# Fitting a helical minibinder to a DUF1833 protein

How can a small helical protein satisfy a surface that mixes oily side chains, charges and exposed backbone? Nonpolar groups favor burial, while polar groups need new partners to replace the water they lose. This is the problem posed by a site on a DUF1833 domain-containing protein from Burkholderiales.

Target sequence: MDRAEFWSTKSPLPVFEAVVFEHPAFDQTFYLVANQFEEVVLGGVAHIPTPMTVKPPDQTGDATAKLSIAFPRAVVGREFKRKLGLVRASGSREPIVVRYRVFLGETDAPKVTWNLFAADGQGITFSPDTVQVNATADNPMRRLAGPIYDPALFTGLQLV

Starting minibinder, 70 residues with two helices: HHLERLYRAYLRYQYRYYIEDLKYIMDILRKLLKATGDREQKREIEKYYREAKELYEKYKRELKEEEKNQ

Predicted complex (target, then binder):
């Protein structure tokens, strides 16, 4: 490592996993970035760093695209639970939109995007240490099907 | 000198941090390769994987040289 590399504050290779939770009842959209020491601006928005495991969907049999996310119950998990409380209080029947984005080499736009759905009691589980989110391509609130999901982003690719 | 020893210790820490970060990045990229079916997207991910691997091997060699000077 030369001295110029040493004095650089940037990662040697900028690759970031981001998870975004959206719902009309949230006071603000919940932006997370996996396994960073500090906030990272991705797509012009600051993302909260958290220890996070993401299992992206893979192409298997007849299975719908499924995204599995785990993050700590403390701090970030408490804030997520608070936001789920806003959904319950609102009486909304809209699903939570779960967006998984991967930034490769640049932070302005993701190279990979999946947009999926979850709901309280339908793919969201709180254990003592961990929040587990299992998001799927199918809207878990089918009786409330509406304009909330965007089919143009559903394919998991953002062509640049 | 005390300052040089502190600098060298921090340099070894930075190498270890970058090596671990690059391992994590390669794991992400491997997972994405399994998840995507699009050939052009696979090619892009493979490009970043090769770059990550080159940096990983570079920093491993440089850390080894730095540790020899302990």
């Amino acid at each position: 490592m030369d001295r110029a590399e040493f004095w650089s504050t940037k990662s040697p290779l900028p690759v970031f996993e981001a998870v975004v939770f959206e719902h009309p009842a949230f006071d603000q959209t919940f932006y997370l970035v996996a396994n960073q020491f500090e906030e990272v601006v991705l797509g012009g928005v600051a993302h909260i760093p958290t220890p996070m495991t993401v299992k992206p969907p893979d192409q298997t049999g007849d299975a719908t695209a499924k995204l599995s996310i785990a993050f700590p119950r403390a701090v970030v998990g408490r804030e997520f639970k608070r936001k789920l409380g806003l959904v319950r209080a609102s009486g909304s029947r809209e699903p939570i939109v779960v967006r998984y984005r991967v930034f490769l080499g640049e932070t302005d736009a993701p190279k990979v995007t999946w947009n999926l759905f979850a709901a309280d009691g339908q793919g969201i589980t709180f254990s003592p240490d961990t929040v587990q989110v299992n998001a799927t391509a199918d809207n878990p609130m089918r009786r409330l099907a509406g304009p909330i999901y965007d089919p143009a982003l559903f394919t998991g690719l953002q062509l640049v | 000198h005390h300052l040089e020893r502190l600098y060298r210790a921090y340099l070894r820490y930075q190498y270890r941090y970058y090596i671990e970060d690059l391992k994590y990045i390669m794991d992400i990229l491997r997972k994405l390769l399994k998840a995507t079916g699009d050939r052009e997207q696979k090619r892009e991910i493979e490009k970043y994987y090769r770059e990550a691997k080159e940096l990983y091997e570079k920093y491993k060699r440089e850390l080894k040289e730095e540790e020899k000077n302990q």

All structures here, and every gain, loss or lack of change, are computed estimates rather than measurements. Each step mutates the parent, meaning the best design so far. Residues belong to the binder unless marked as the target's.

## 1. Y15->D

In the first helix, Y15 lies against target M1 and hydrogen-bonds to its backbone. What does aspartate do here?

Result: Predicted binding is about the same, and the parent stays. D15 forms a salt bridge with target K10, while several contacts with target M1 disappear. The new charge pair may offset the lost packing.

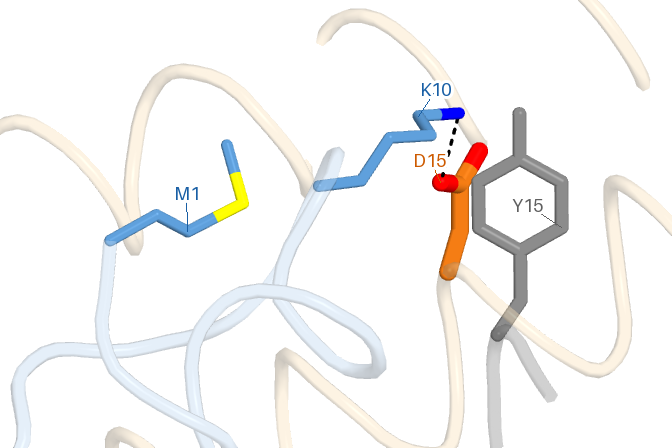
Y15->D near target M1 and K10, with the old side chain gray, the new one orange and target residues blue. Here and below, any dashes link polar atoms that lie close in one sampled model; the text counts only contacts that most of the models share.

## 2. L55->V and K58->N

In the second helix, L55 rests on target P12 and K58 pairs with target E5. What happens when both are shortened?

Result: The variant ranks worse and is dropped. The binder shifts, with V55 only grazing target K10 and N58 only grazing target F6. Losing the proline contact, the salt bridge or both is a likely cause.

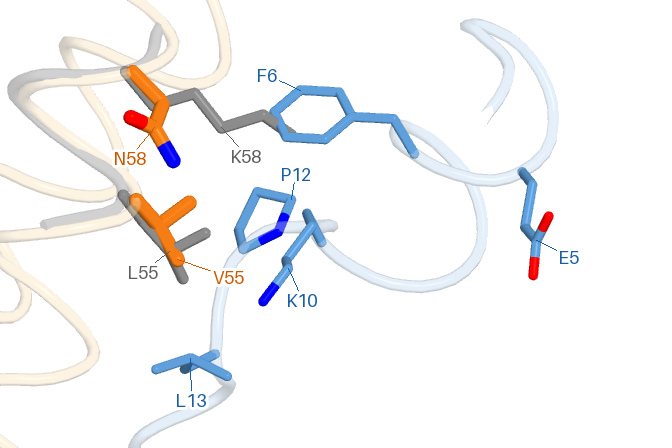
L55->V and K58->N with target E5, F6, K10 and P12.

## 3. I25->F and L29->I

I25, in the first helix, sits against target L13 and V15, and L29 just reaches target L104. How do phenylalanine and isoleucine compare?

Result: This is a poorer predicted binder, so the parent stays. F25 spreads over target L13, P14, V15 and L104, and I29 also meets target L104. However, Y48 loses its hydrogen bond to that leucine's backbone, perhaps through crowding. Added contacts need not mean a better fit.

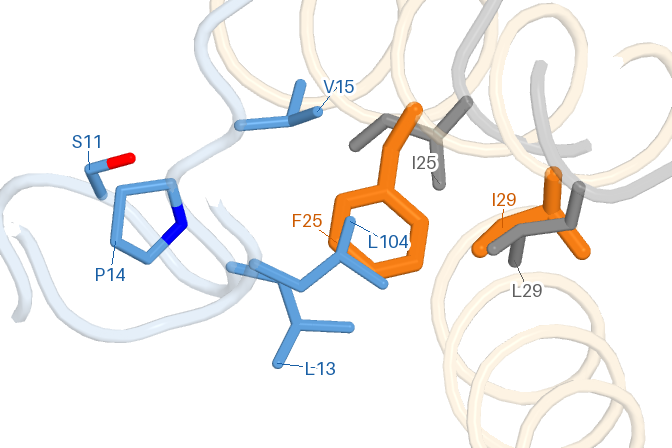
I25->F and L29->I with target L13, P14, V15 and L104.

## 4. Q14->K

Q14, in the first helix, touches target M1 and F6. What follows if it becomes lysine?

Result: The variant is expected to be a stronger binder and becomes the parent. K14 still touches target M1 and now hydrogen-bonds to the backbone of target E5, F6 and S8. Its ammonium group probably suits the carbonyl oxygens left exposed where the target's short helix ends.

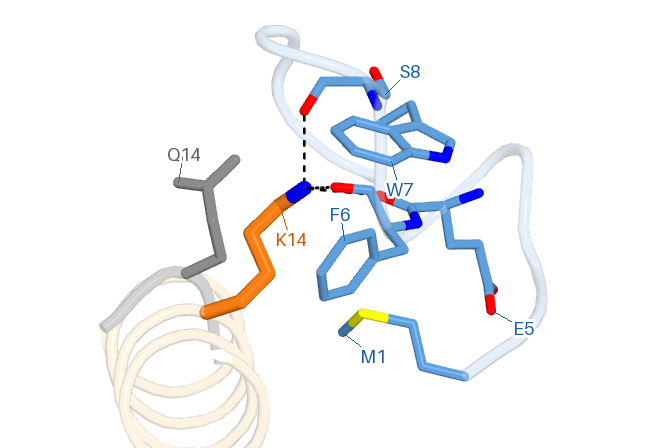
Q14->K with target M1, E5, F6 and S8.

## 5. K14->R and A35->V

K14 bonds to the backbone of target E5, F6 and S8. A35, at the end of the first helix, contacts target P56 and W114, and its backbone bonds to target Q59. What do larger side chains do?

Result: Predicted binding is weaker, and neither mutation is kept. R14 retains the bonds to target F6 and S8 but not E5. V35 touches only target W114, and nearby K31 loses its links to target E17 and V54. Either position may be too snug for the replacement.

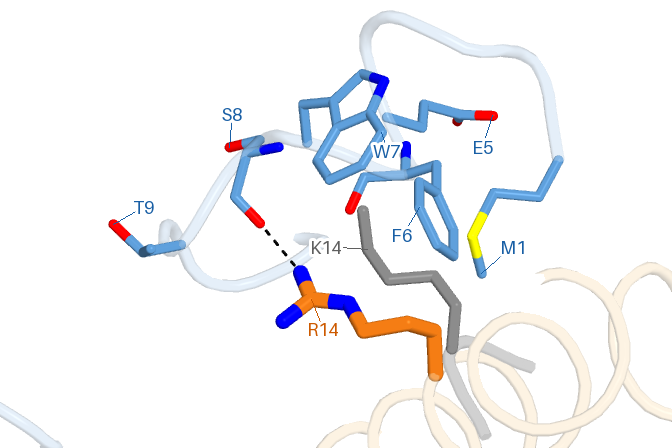
K14->R with target M1, E5, F6 and S8.

## 6. K31->L and Q41->Y

K31, in the first helix, forms a salt bridge with target E17, bonds to the backbone of target V54 and touches target P56. Q41, in the second, bonds to the backbone of target K111. How do leucine and tyrosine fare?

Result: The variant ranks far worse and is discarded. It cannot be placed reliably on the target, so its contacts are unknown. Leucine cannot reproduce lysine's polar bonds, a plausible cause, but the tyrosine may also contribute.

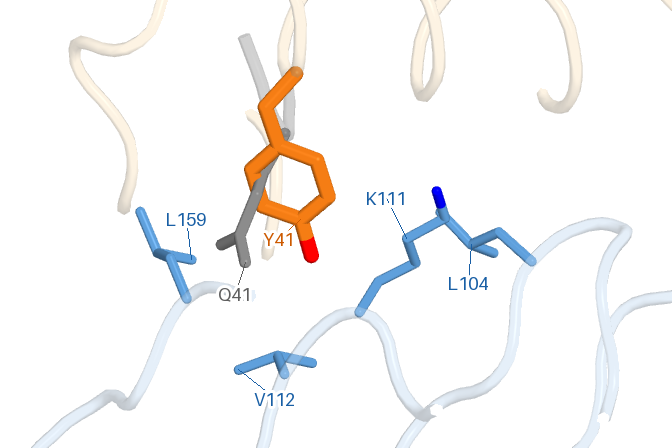
Q41->Y with target L104, K111, V112 and L159.

## 7. Y7->M and Y18->N

Along the first helix, Y7 meets target F6, while Y18 contacts target M1 and P12 and bonds to the backbone of target E5. What if both rings are replaced?

Result: Predicted binding is far weaker, so both tyrosines stay. M7 finds no lasting partner, and N18 touches target F6 and P12. Y10 loses target F6, and L11 and K14 lose target M1. One or both rings may help organize this end of the interface.

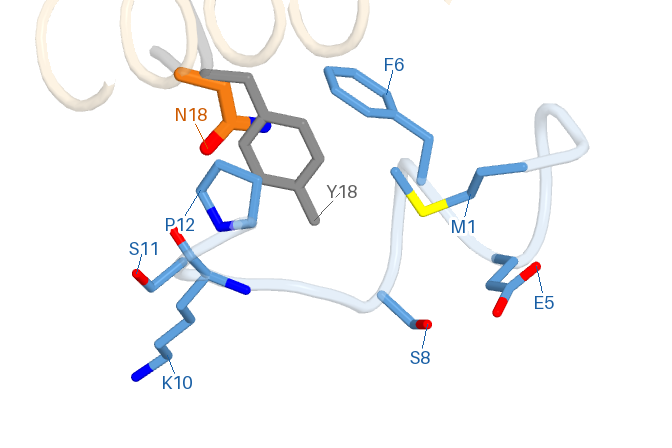
Y18->N with target M1, E5, F6 and P12.

## 8. L32->M and Y48->N

L32, in the first helix, nestles against target V102 and W114. Y48, in the second, lies on target L104 and bonds to its backbone. What comes of methionine and asparagine here?

Result: This is a far poorer predicted binder and is set aside. No dependable bound arrangement emerges. Methionine is more flexible than leucine and asparagine much shorter than tyrosine, so either might undermine packing against the target's hydrophobic strands.

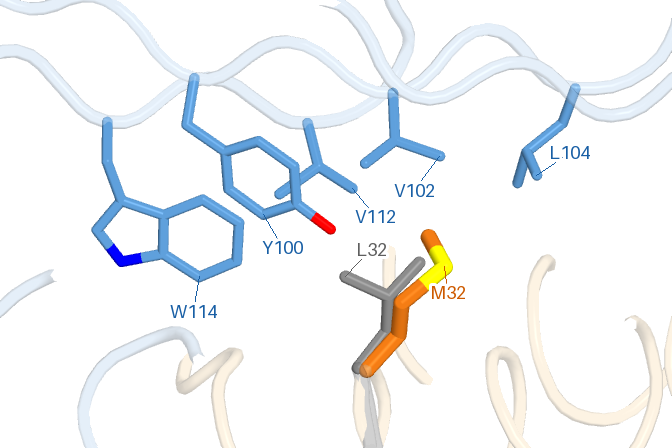
L32->M, laid onto the parent's pose, with target V102, L104 and W114.

## 9. K58->Y

K58 reaches from the second helix to form a salt bridge with target E5. How does an aromatic ring compare?

Result: The variant is expected to be a weaker binder, and K58 stays. Y58 makes no persistent contact, and some packing on target M1 and F6 is lost. Together with step 2, this suggests that the charge pair helps hold the target's N-terminal segment.

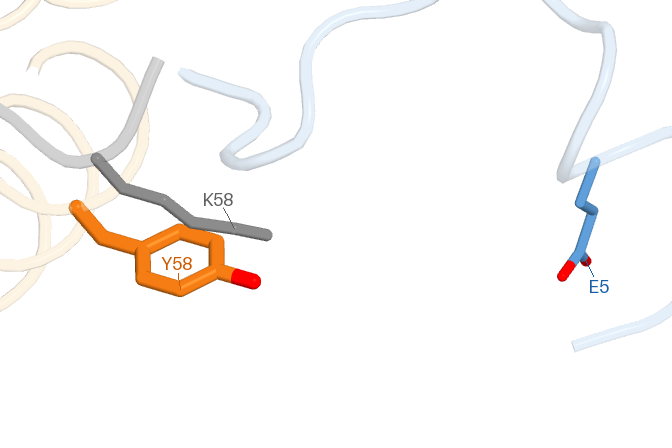
K58->Y with target E5.

## 10. H1->S and T36->V

H1, at the binder's tip, has no regular target partner. T36, in the loop between the helices, brushes target Q59 and W114. What do serine and valine change?

Result: The variant ranks better, and both mutations carry forward. S1 remains unengaged, whereas V36 settles against target V112 and W114. Trading a hydroxyl for a methyl beside these nonpolar residues is the likelier explanation, though the two mutations are not tested separately.

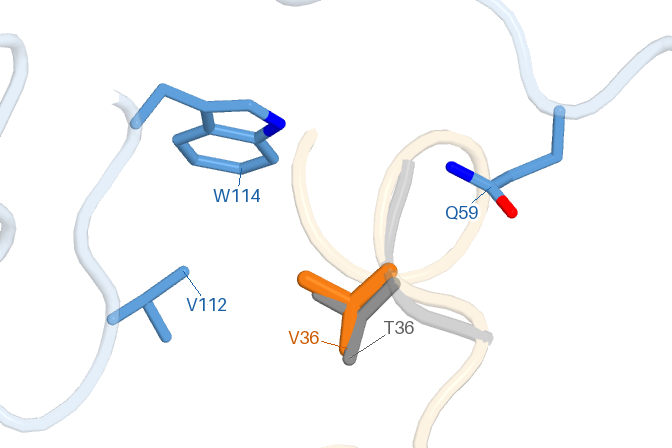
T36->V with target Q59, V112 and W114.

## 11. I28->V and E40->D

I28, in the first helix, contacts target V15 and E17, while E40, in the second, has no stable target contact. What if each loses a carbon?

Result: Predicted binding is stronger, making this the new parent. V28 touches only target E17, and D40 stays unengaged. Target N35 now hydrogen-bonds to D21 instead of Y24. These small changes do not clearly explain the gain.

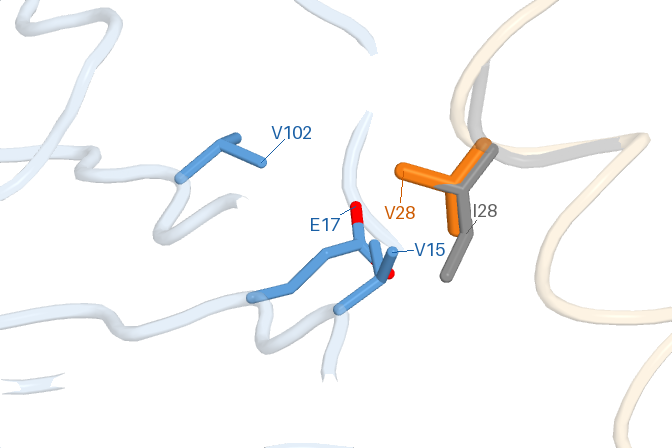
I28->V with target V15, E17 and V102.

## 12. I25->Q and I45->A

I25 covers target L13 and V15, and I45, in the second helix, skims target L104 and V112. How does the design respond to glutamine and alanine?

Result: It ranks worse, and the parent stays. Q25 bonds to the backbone of target L13 and touches target V15, while A45 has no lasting contact. The binder shifts, bringing L11 and K14 against target W7. Reduced hydrophobic bulk at either position may loosen the fit.

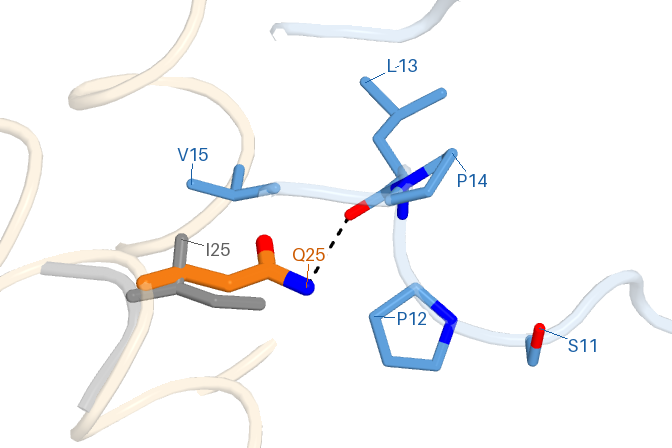
I25->Q with target S11, P12, L13 and V15.

## 13. I25->Q and Q41->V

I25 lies on target L13 and V15, and Q41 bonds to the backbone of target K111. What if glutamine at 25 is paired with valine at 41?

Result: The pair gives a poorer predicted binder and is not kept. Q25 again bonds to the backbone of target L13 and touches target V15, but V41 only skims target V112. The new hydrogen bond may not repay the loss of isoleucine's packing and the bond to target K111.

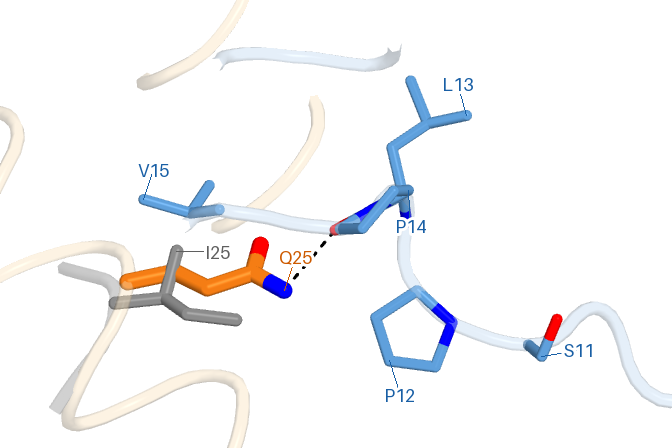
I25->Q beside target residues S11 through V15.

## 14. I25->Q and E51->I

I25 touches target L13 and V15, and E51 meets the same leucine from the second helix. What happens with glutamine at 25 and isoleucine at 51?

Result: Predicted binding is weaker, leaving the parent unchanged. Q25 bonds to target S11 and the backbone of target L13, and I51 keeps the contact with that leucine. A nonpolar residue at 51 apparently does not substitute for one at 25.

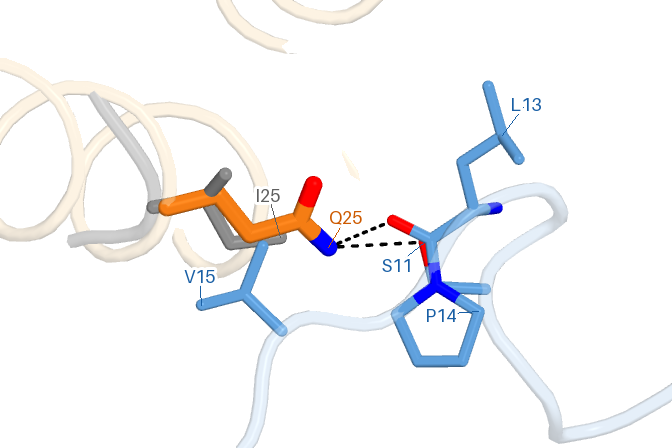
I25->Q with target S11, L13, P14 and V15.

## 15. D21->Q

D21, midway along the first helix, hydrogen-bonds to target S11 and N35. What does a longer, neutral side chain do?

Result: The variant ranks about the same, and D21 stays. Q21 keeps the bond to target N35 and trades the one to target S11 for contact with target P12, perhaps an even exchange. Some contacts with target M1 and F6 vanish without evident net cost.

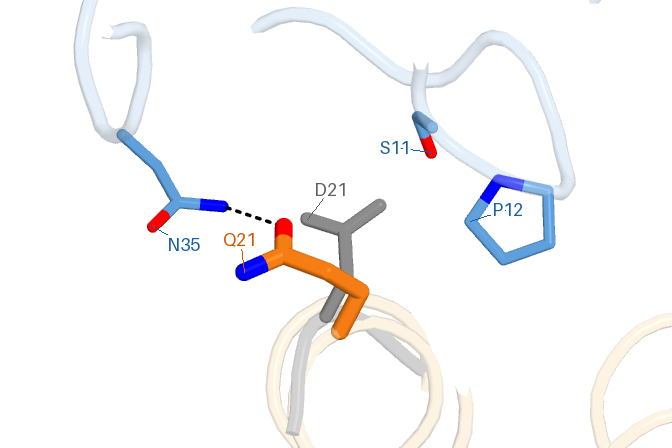
D21->Q with target S11, P12 and N35.

## 16. I25->Q and K31->N

I25 contacts target L13 and V15, while K31 engages target E17, V54 and P56. How do two amide side chains compare?

Result: The variant is expected to be a weaker binder and is dropped. Q25 touches target L13 and V15 and bonds to target S11 and the L13 backbone. N31 keeps only target P56, and its lost polar bonds may matter. Every Q25 variant ranks worse, suggesting a cost to burying an amide here, although Q25 is never tested alone.

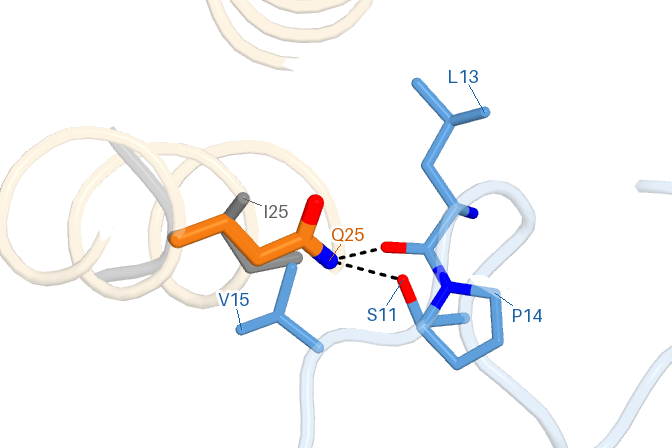
I25->Q among target S11, L13, P14 and V15.

## 17. Y10->L and D21->Q

Y10, in the first helix, leans on target F6, and D21 bonds to target S11 and N35. What do leucine and glutamine do together?

Result: Predicted binding is essentially unchanged, and the parent stays. Q21 behaves as in step 15, while L10, Y7 and L11 now meet target W7. The target's N-terminal segment may offer alternative hydrophobic contacts of similar value.

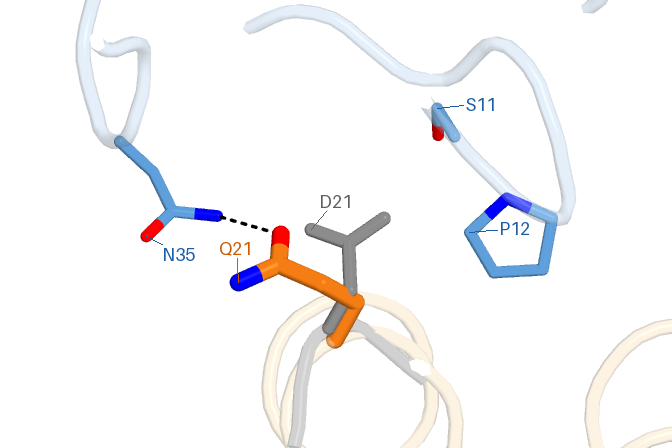
D21->Q beside target S11, P12 and N35.

## The final design

The best design comes from step 11 and carries H1->S, Q14->K, I28->V, T36->V and E40->D. It ranks far better than the start, and its interface is predicted with confidence.

Final sequence: SHLERLYRAYLRYKYRYYIEDLKYIMDVLRKLLKAVGDRDQKREIEKYYREAKELYEKYKRELKEEEKNQ

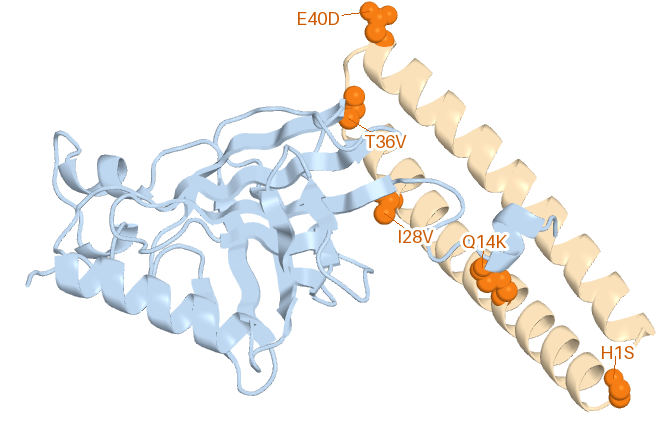
The final complex, with the target pale blue, the binder pale orange and side chains that differ from the start as orange spheres.

## What does this target want from a binder?

The predictions favor lysines placed against oxygen atoms: K14 at the backbone of target E5, F6 and S8, K58 at target E5, and K31 at target E17 and the V54 backbone. Single mutations support K14 and K58, whereas the case for K31 rests on paired mutations.

They also favor closely fitted nonpolar groups: I25 on target L13 and V15, and L32, a small A35 and V36 around target W114. Tyrosines at 18 and 48 combine packing with bonds to the target's backbone, and Q41 adds another such bond. These preferences are likewise inferred from paired mutations. Positions 10, 15 and 21 tolerate the replacements tried.

The predictions argue against designs that remove those lysines, shrink those tyrosines, or put an aromatic ring or an amide at 25, even when new contacts appear.